Biochemist: The target is polynucleotide kinase from Methylobacteriaceae.

Target sequence: MSAPVLFLDIDGVLNSRECWASLRGQRHKIDRAKVALLNEVIAATGCRLVVSSTWRKGIGQGKGGCRHILRDYGLKARFRRDWRTPEFSTDDPAAPVRGTEIADWLSRNGSPSYAIVDDDGDMLPEQMPRFVQTSFEHGLTREHADRLIALLARTAPTPSTTTARGDGT

Starting binder: MIEYRVFPAAPDPPEDLSALAPEARRALEARVERIAALPPTPEWRVLRVRFVAPDGTVYDFEVKQDPAGNVRVKVYIRRA

Predicted structure:
């Protein structure tokens, strides 16, 4: 069993309207308290991160990108090797773009167990049971972290994974 | 309802559009108007566009309509 994956948005998750003034003067608008909450989720579940945020597109220097910034603000995480969802664009209103990007990543990376944290709800219907929606007003809260831990729990697979008994009898 | 968020926002609040070049603001408002005129659906409608201003400043627009008809607008301002 591969480790579960958390698809991580940043704006409206690791920052928020309520913390915006207190982050003034900080080079990057990241709330260390929210990073600490995320670290609790990671420690409890062993999840790996994949960045779904716009930050994955050219924020941060070098091949580490925004991952360097997140670590500078206290993130204690391992990322998947393919650490970013793809970027899709459209100038016509379309179906959920973020959800489509996540689905593409899953299809190319072995469809691991996962959860999504984001302040917008443009996910696919099949993703909604795995989705914890924050708000830009508050960002990541304790309640969200608890839901993420429950979704990402590393419990044993269901009995259907025991089809190894399909030894041809 | 139409809710704006501009990233990075310096100063408060993040809803302030004054940081956008006039050309970028007009391009954004046209898209907001277009999506706001559409009837809501059970799935979110999303428009995601990169706009490059004459001075080379890059804007990433995300304009979304939720199933209740609310419009959420995010603008990411990037240096050239």
């Amino acid at each position: 069993m591969s480790a579960p994956v958390l698809f991580l948005d940043i704006d409206g998750v690791l920052n928020s309207r309520e913390c915006w003034a207190s982050l003034r003067g900080q080079r990057h608008k990241i709330d260390r308290a929210k990073v600490a909450l995320l670290n609790e989720v990671i420690a409890a579940t062993g999840c790996r991160l994949v960045v779904s945020s716009t930050w994955r597109k050219g924020i941060g220097q070098g091949k580490g990108g925004c991952r360097h910034i997140l670590r500078d603000y206290g993130l204690k995480a391992r990322f998947r090797r393919d650490w970013r969802t793809p970027e899709f664009s459209t100038d016509d209103p379309a179906a959920p773009v973020r959800g489509t990007e996540i689905a593409d990543w899953l299809s190319r990376n072995g469809s691991p167990s996962y959860a999504i944290v984001d302040d917008d709800g443009d996910m696919l219907p099949e993703q909604m049971p795995r989705f914890v929606q924050t708000s830009f007003e508050h960002g990541l809260t304790r309640e969200h972290a608890d839901r993420l831990i429950a979704l990402l729990a590393r419990t044993a697979p269901t009995p259907s994974t025991t089809t190894a008994r399909g030894d041809g009898t | 309802m139409i809710e704006y968020r501009v990233f990075p926002a310096a100063p408060d609040p993040p809803e302030d559009l004054s940081a956008l070049a006039p050309e970028a603001r007009r391009a954004l408002e046209a898209r907001v108007e277009r999506i706001a005129a559409l009837p809501p659906t059970p799935e979110w409608r999303v428009l995601r566009v990169r706009f490059v201003a004459p001075d080379g400043t890059v804007y990433d627009f995300e304009v979304k309509q939720d199933p209740a008809g609310n419009v959420r607008v995010k603008v990411y301002i990037r240096r050239a």

Structural biologist: Every structure and outcome here is a computed prediction, with no experimental confirmation.

Biochemist: The first trial is A9S, in a binder loop where alanine only grazes target W20. Can you tell me whether it improves or worsens predicted binding?

Structural biologist: Neither; it looks neutral. Serine finds no lasting partner, and there is probably little to lose here.

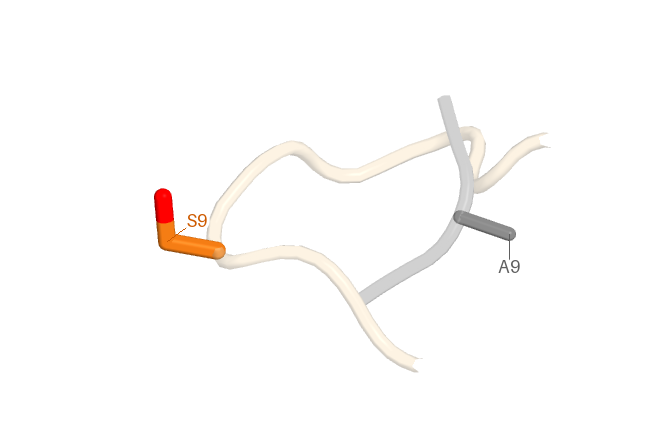
A9S, with the old binder overlaid on the new pose, the old side chain gray and the new orange; target residues, blue in close-ups, are too distant to draw. The close-ups each come from a single predicted structure, whose polar contacts are dashed; a bond that most other predictions lack is treated as absent in the text.

Biochemist: R5, on the binder's first strand, forms a salt bridge with target D119 and rests against F136. Up, down, or flat: modelled binding after R5V?

Structural biologist: Flat. Valine keeps the F136 contact without the bridge, so that charge pair seems dispensable.

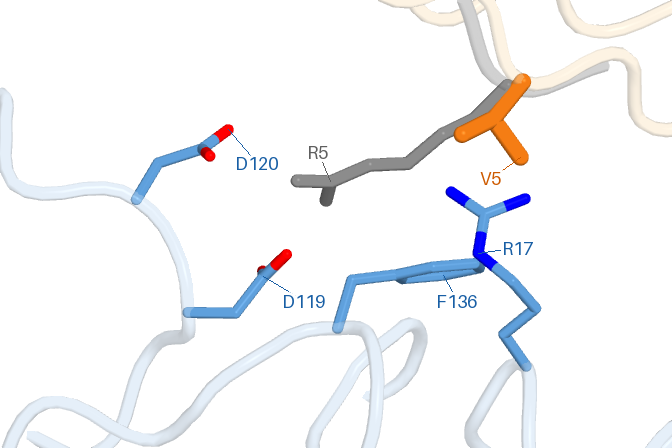
R5V, with target R17, D119, D120 and F136.

Biochemist: Is the R5Y variant, replacing the same arginine, predicted to bind more strongly?

Structural biologist: No, it appears comparable. Tyrosine also meets target F136 and gives up D119. All three side chains offer nonpolar surface, which may be enough here.

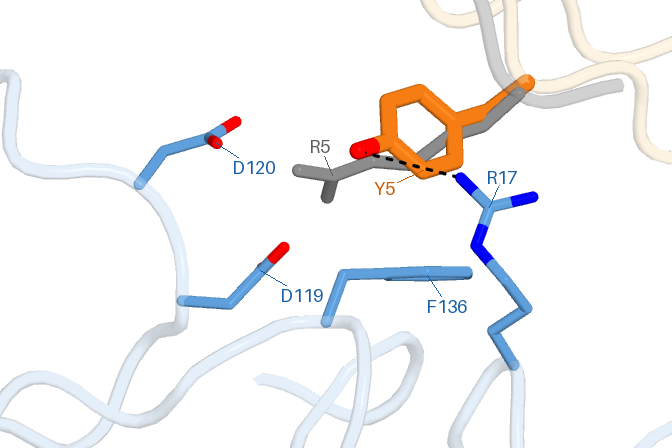
R5Y, with target R17, D119, D120 and F136.

Biochemist: Binder I35, in the helix, lies against target P93. Does I35L improve or worsen predicted binding?

Structural biologist: Neither. Leucine covers the same proline, which apparently accepts either hydrophobic shape.

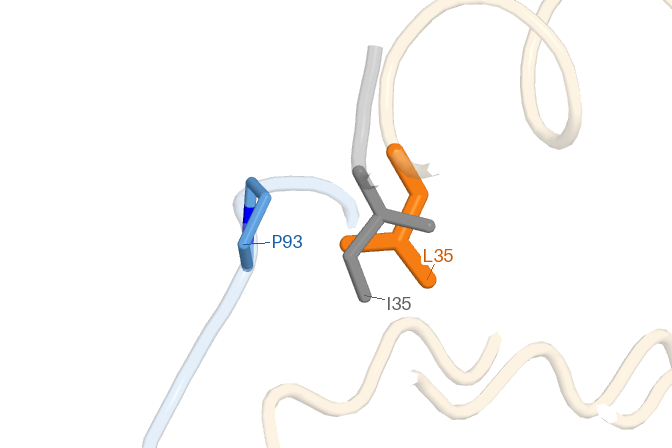
I35L, with target P93.

Biochemist: L47, on the binder's second strand, touches target D91 and P93. Up, down, or flat for L47V in the model?

Structural biologist: Flat. Valine still reaches both, so leucine's extra length seems unnecessary.

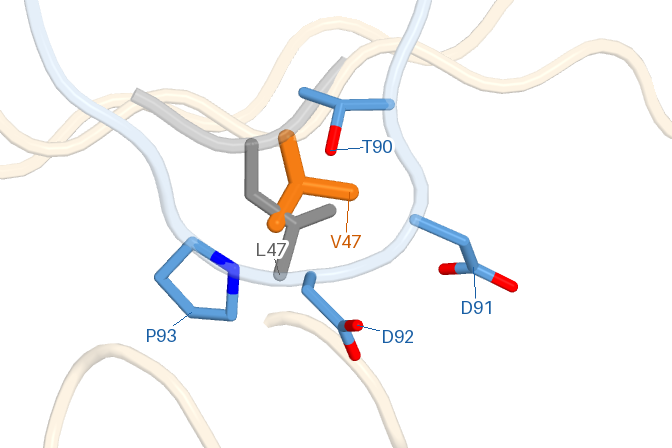
L47V, with target T90, D91, D92 and P93.

Biochemist: Binder loop residue P14 nestles against target W20 and F136. Is P14D predicted to bind more strongly?

Structural biologist: No, it appears comparable. Aspartate holds neither aromatic ring, but binder P13 now meets W20, perhaps compensating.

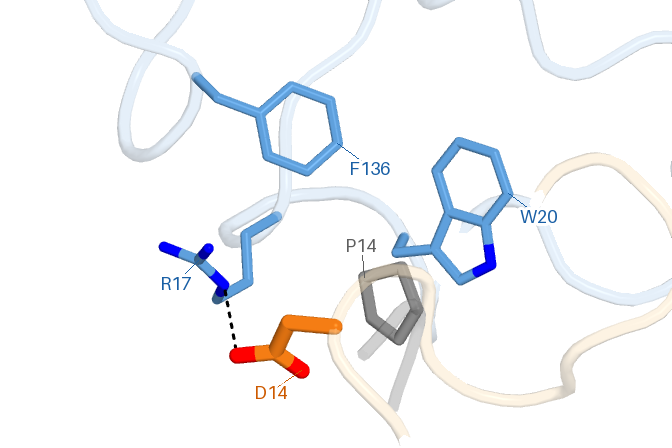
P14D, with target R17, W20 and F136.

Biochemist: R34, in the binder's helix, makes salt bridges with target D91 and D92 and a hydrogen bond to the D91 backbone. Does R34K improve or worsen modelled binding?

Structural biologist: It looks neutral. Lysine keeps the backbone bond and leans on target P93, which may offset the lost bridges.

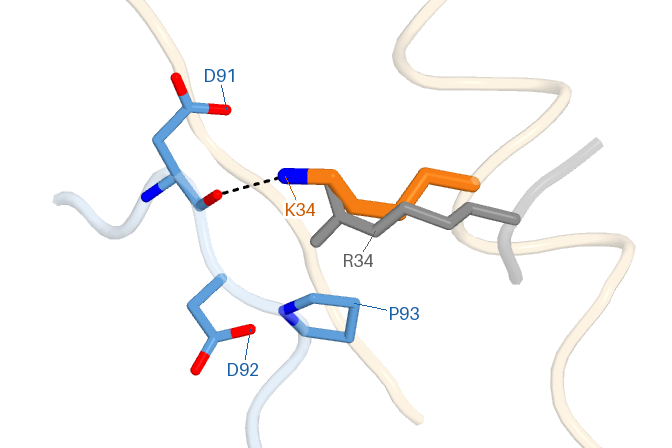
R34K, with target D91, D92 and P93.

Biochemist: R50, on the binder's second strand, sits near another positive charge, target K57. Up, down, or flat: predicted binding after R50E?

Structural biologist: Flat. The like-charge pairing goes, but glutamate finds no steady partner. Any repulsion there is probably weak.

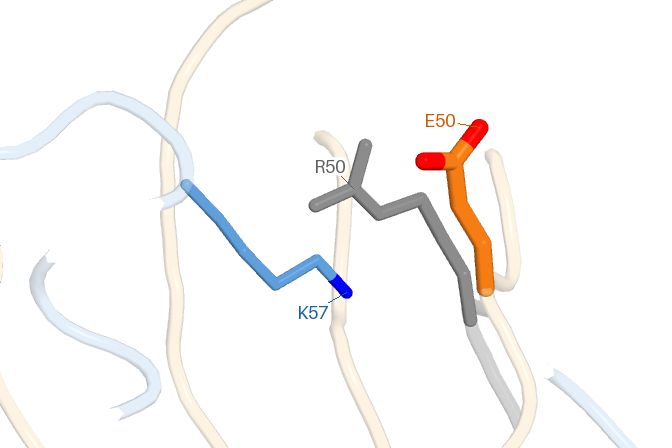
R50E, with target K57.

Biochemist: Binder loop residue D12 forms a salt bridge with target R24. Is D12W predicted to bind more strongly?

Structural biologist: No, about the same. Tryptophan trades the bridge for packing against target W20, apparently an even exchange. The starting design remains the running best.

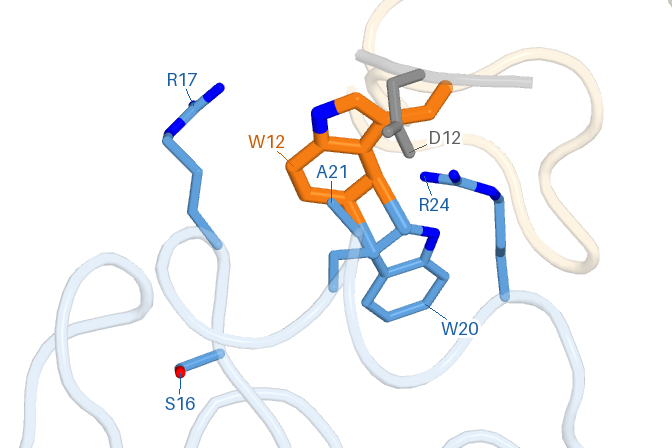
D12W, with target S16, R17, W20, A21 and R24.

Biochemist: R48, on the binder's second strand, bridges to target E101, hydrogen-bonds to the F88 backbone and pairs backbone to backbone with T90. It also lies near positive R56 and R98. Does R48E improve or worsen predicted binding?

Structural biologist: Improves it, and this becomes the running best. Glutamate keeps the T90 pairing, bridges to target K57 and packs against V97. K57 loses its bridge to binder D60, while binder Y76 gains contact with target D11. An acid probably suits this cluster of basic residues better, although it now has target E101 and D122 as like-charged neighbors.

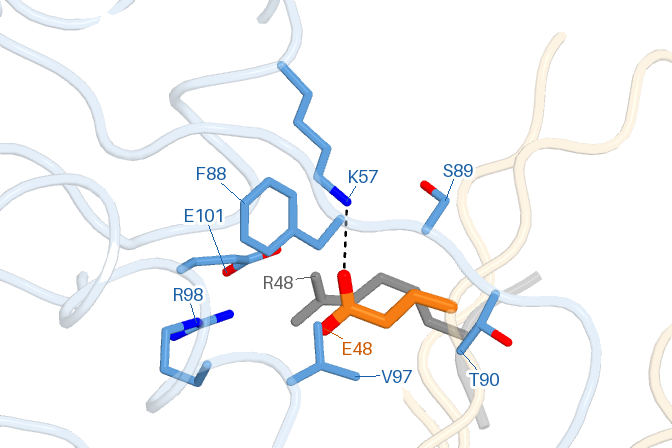
R48E, with target K57, F88, S89, T90, V97, R98 and E101.

Biochemist: With R48E carried forward, binder helix residue R31 bridges to target D91. Up, down, or flat for R31L in the model?

Structural biologist: Flat. Leucine makes no lasting contact, and binder R34 also loses its bridge to D91. Those pairs may be worth little, or new contacts from the binder's loop to target W20 and K29 may compensate.

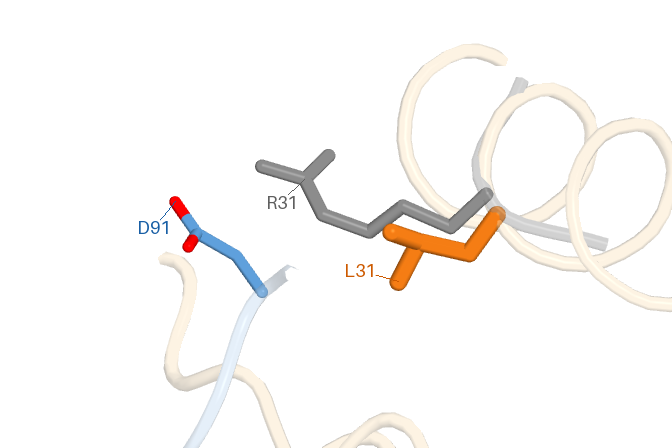
R31L, with target D91.

Biochemist: In the running best, binder loop residue E15 has no steady partner. Is E15D predicted to bind more strongly?

Structural biologist: No, it appears comparable. The shorter acid is also unengaged, which probably explains it.

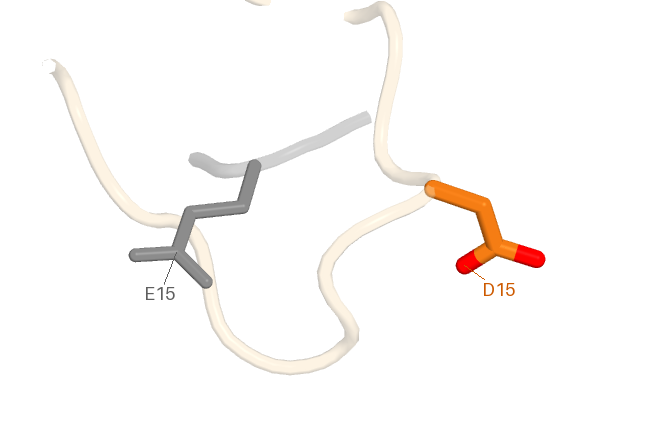
E15D, with the old binder overlaid on the new pose and no target residue near enough to draw.

Biochemist: W44, in the loop before the binder's second strand, lies across target D120, G121 and D122 and hydrogen-bonds to the G121 backbone. Does W44Q improve or worsen predicted binding?

Structural biologist: Worsens it, by a large margin, so tryptophan stays. Glutamine touches only D120. Binder K64 also stops packing against D122, and binder R72 loses its bond to the target's D119 backbone. Glycine leaves the backbone accessible to a broad, flat ring, and that fit likely steadies the neighboring contacts.

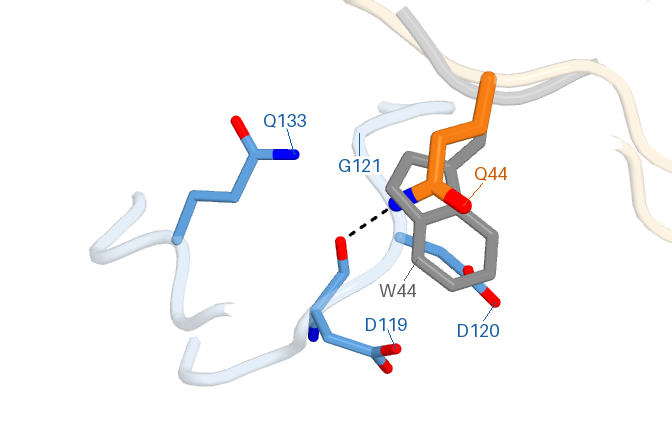
W44Q, with the old binder overlaid on the new pose and target D119, D120, G121 and Q133.

Biochemist: V46, on the binder's second strand, packs against target V97 and D122 and pairs its backbone with A94. Up, down, or flat: predicted binding after V46A?

Structural biologist: Up, so it joins R48E in the running best. Alanine keeps both packing partners, while the backbone pairing shifts to target A95. Binder R45 gains a hydrogen bond to the target's P93 backbone, and binder E43 meets target P125. The smaller side chain may let the strand settle more comfortably against this loop.

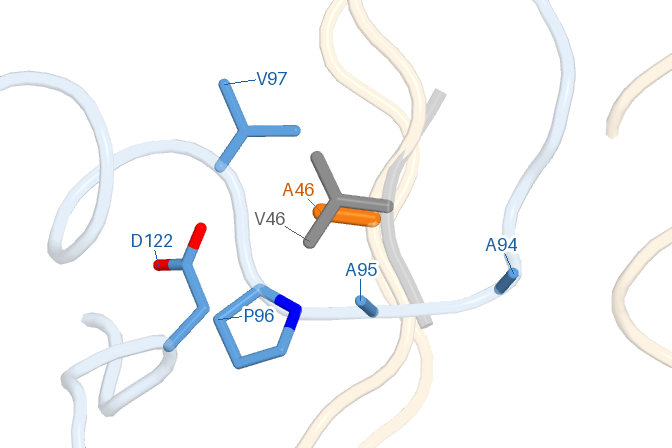
V46A, with target A94, A95, P96, V97 and D122.

Biochemist: Binder loop residue P13 has no stable target contact in that design. Is P13L predicted to bind more strongly?

Structural biologist: Yes, it appears to, and it is kept. Leucine has no steady contact either, so the effect looks indirect. Binder E15 now packs against and hydrogen-bonds to target W20 and bridges to K29. Meanwhile, binder P11 and P14 let go of W20, and binder D12 loses target R24. Removing a rigid proline may let the loop rearrange, though the contacts don't establish why the exchange pays.

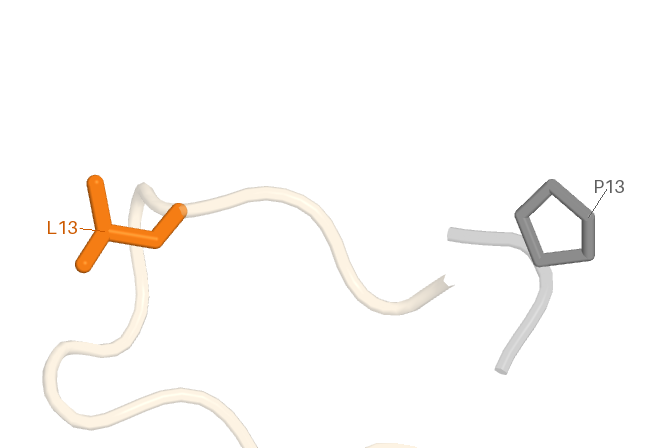
P13L, with the old binder overlaid on the new pose and no target residue near enough to draw.

Biochemist: Which design is best overall?

Structural biologist: P13L+V46A+R48E. It is predicted to bind far better than the start, with a confidently modelled interface.

Its sequence: MIEYRVFPAAPDLPEDLSALAPEARRALEARVERIAALPPTPEWRALEVRFVAPDGTVYDFEVKQDPAGNVRVKVYIRRA

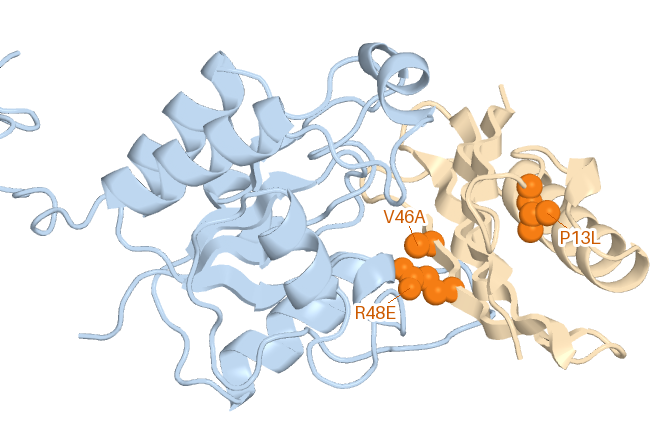
The final complex, with the target pale blue, the binder pale orange and the side chains changed by P13L+V46A+R48E as orange spheres.

Biochemist: What does this target want from a binder?

Structural biologist: The predictions favor an interface built around binder positions 44 to 48: tryptophan at 44 covering target D120 to D122, little alanine at 46 beside V97, and glutamate at 48 pairing with K57. Backbone hydrogen bonds tie this stretch to the target's T90 to A95 loop. At binder 13 they favor leucine over proline, perhaps for the loop shape it permits.

Alongside, binder K64, R72 and K74 meet the target's acidic patch at D119, D120 and D122, binder E62 pairs with target R98, and binder F7 packs against target W20, though no swap tests these. Binder positions 35 and 47 accept either hydrophobic residue tried against target P93, and the salt bridges from binder 5, 12, 31 and 34 appear replaceable.

Above all, the predictions argue against giving up the ring at 44 for a smaller polar side chain such as glutamine. They also disfavor valine's extra bulk at 46, and arginine at 48 among the target's positive charges.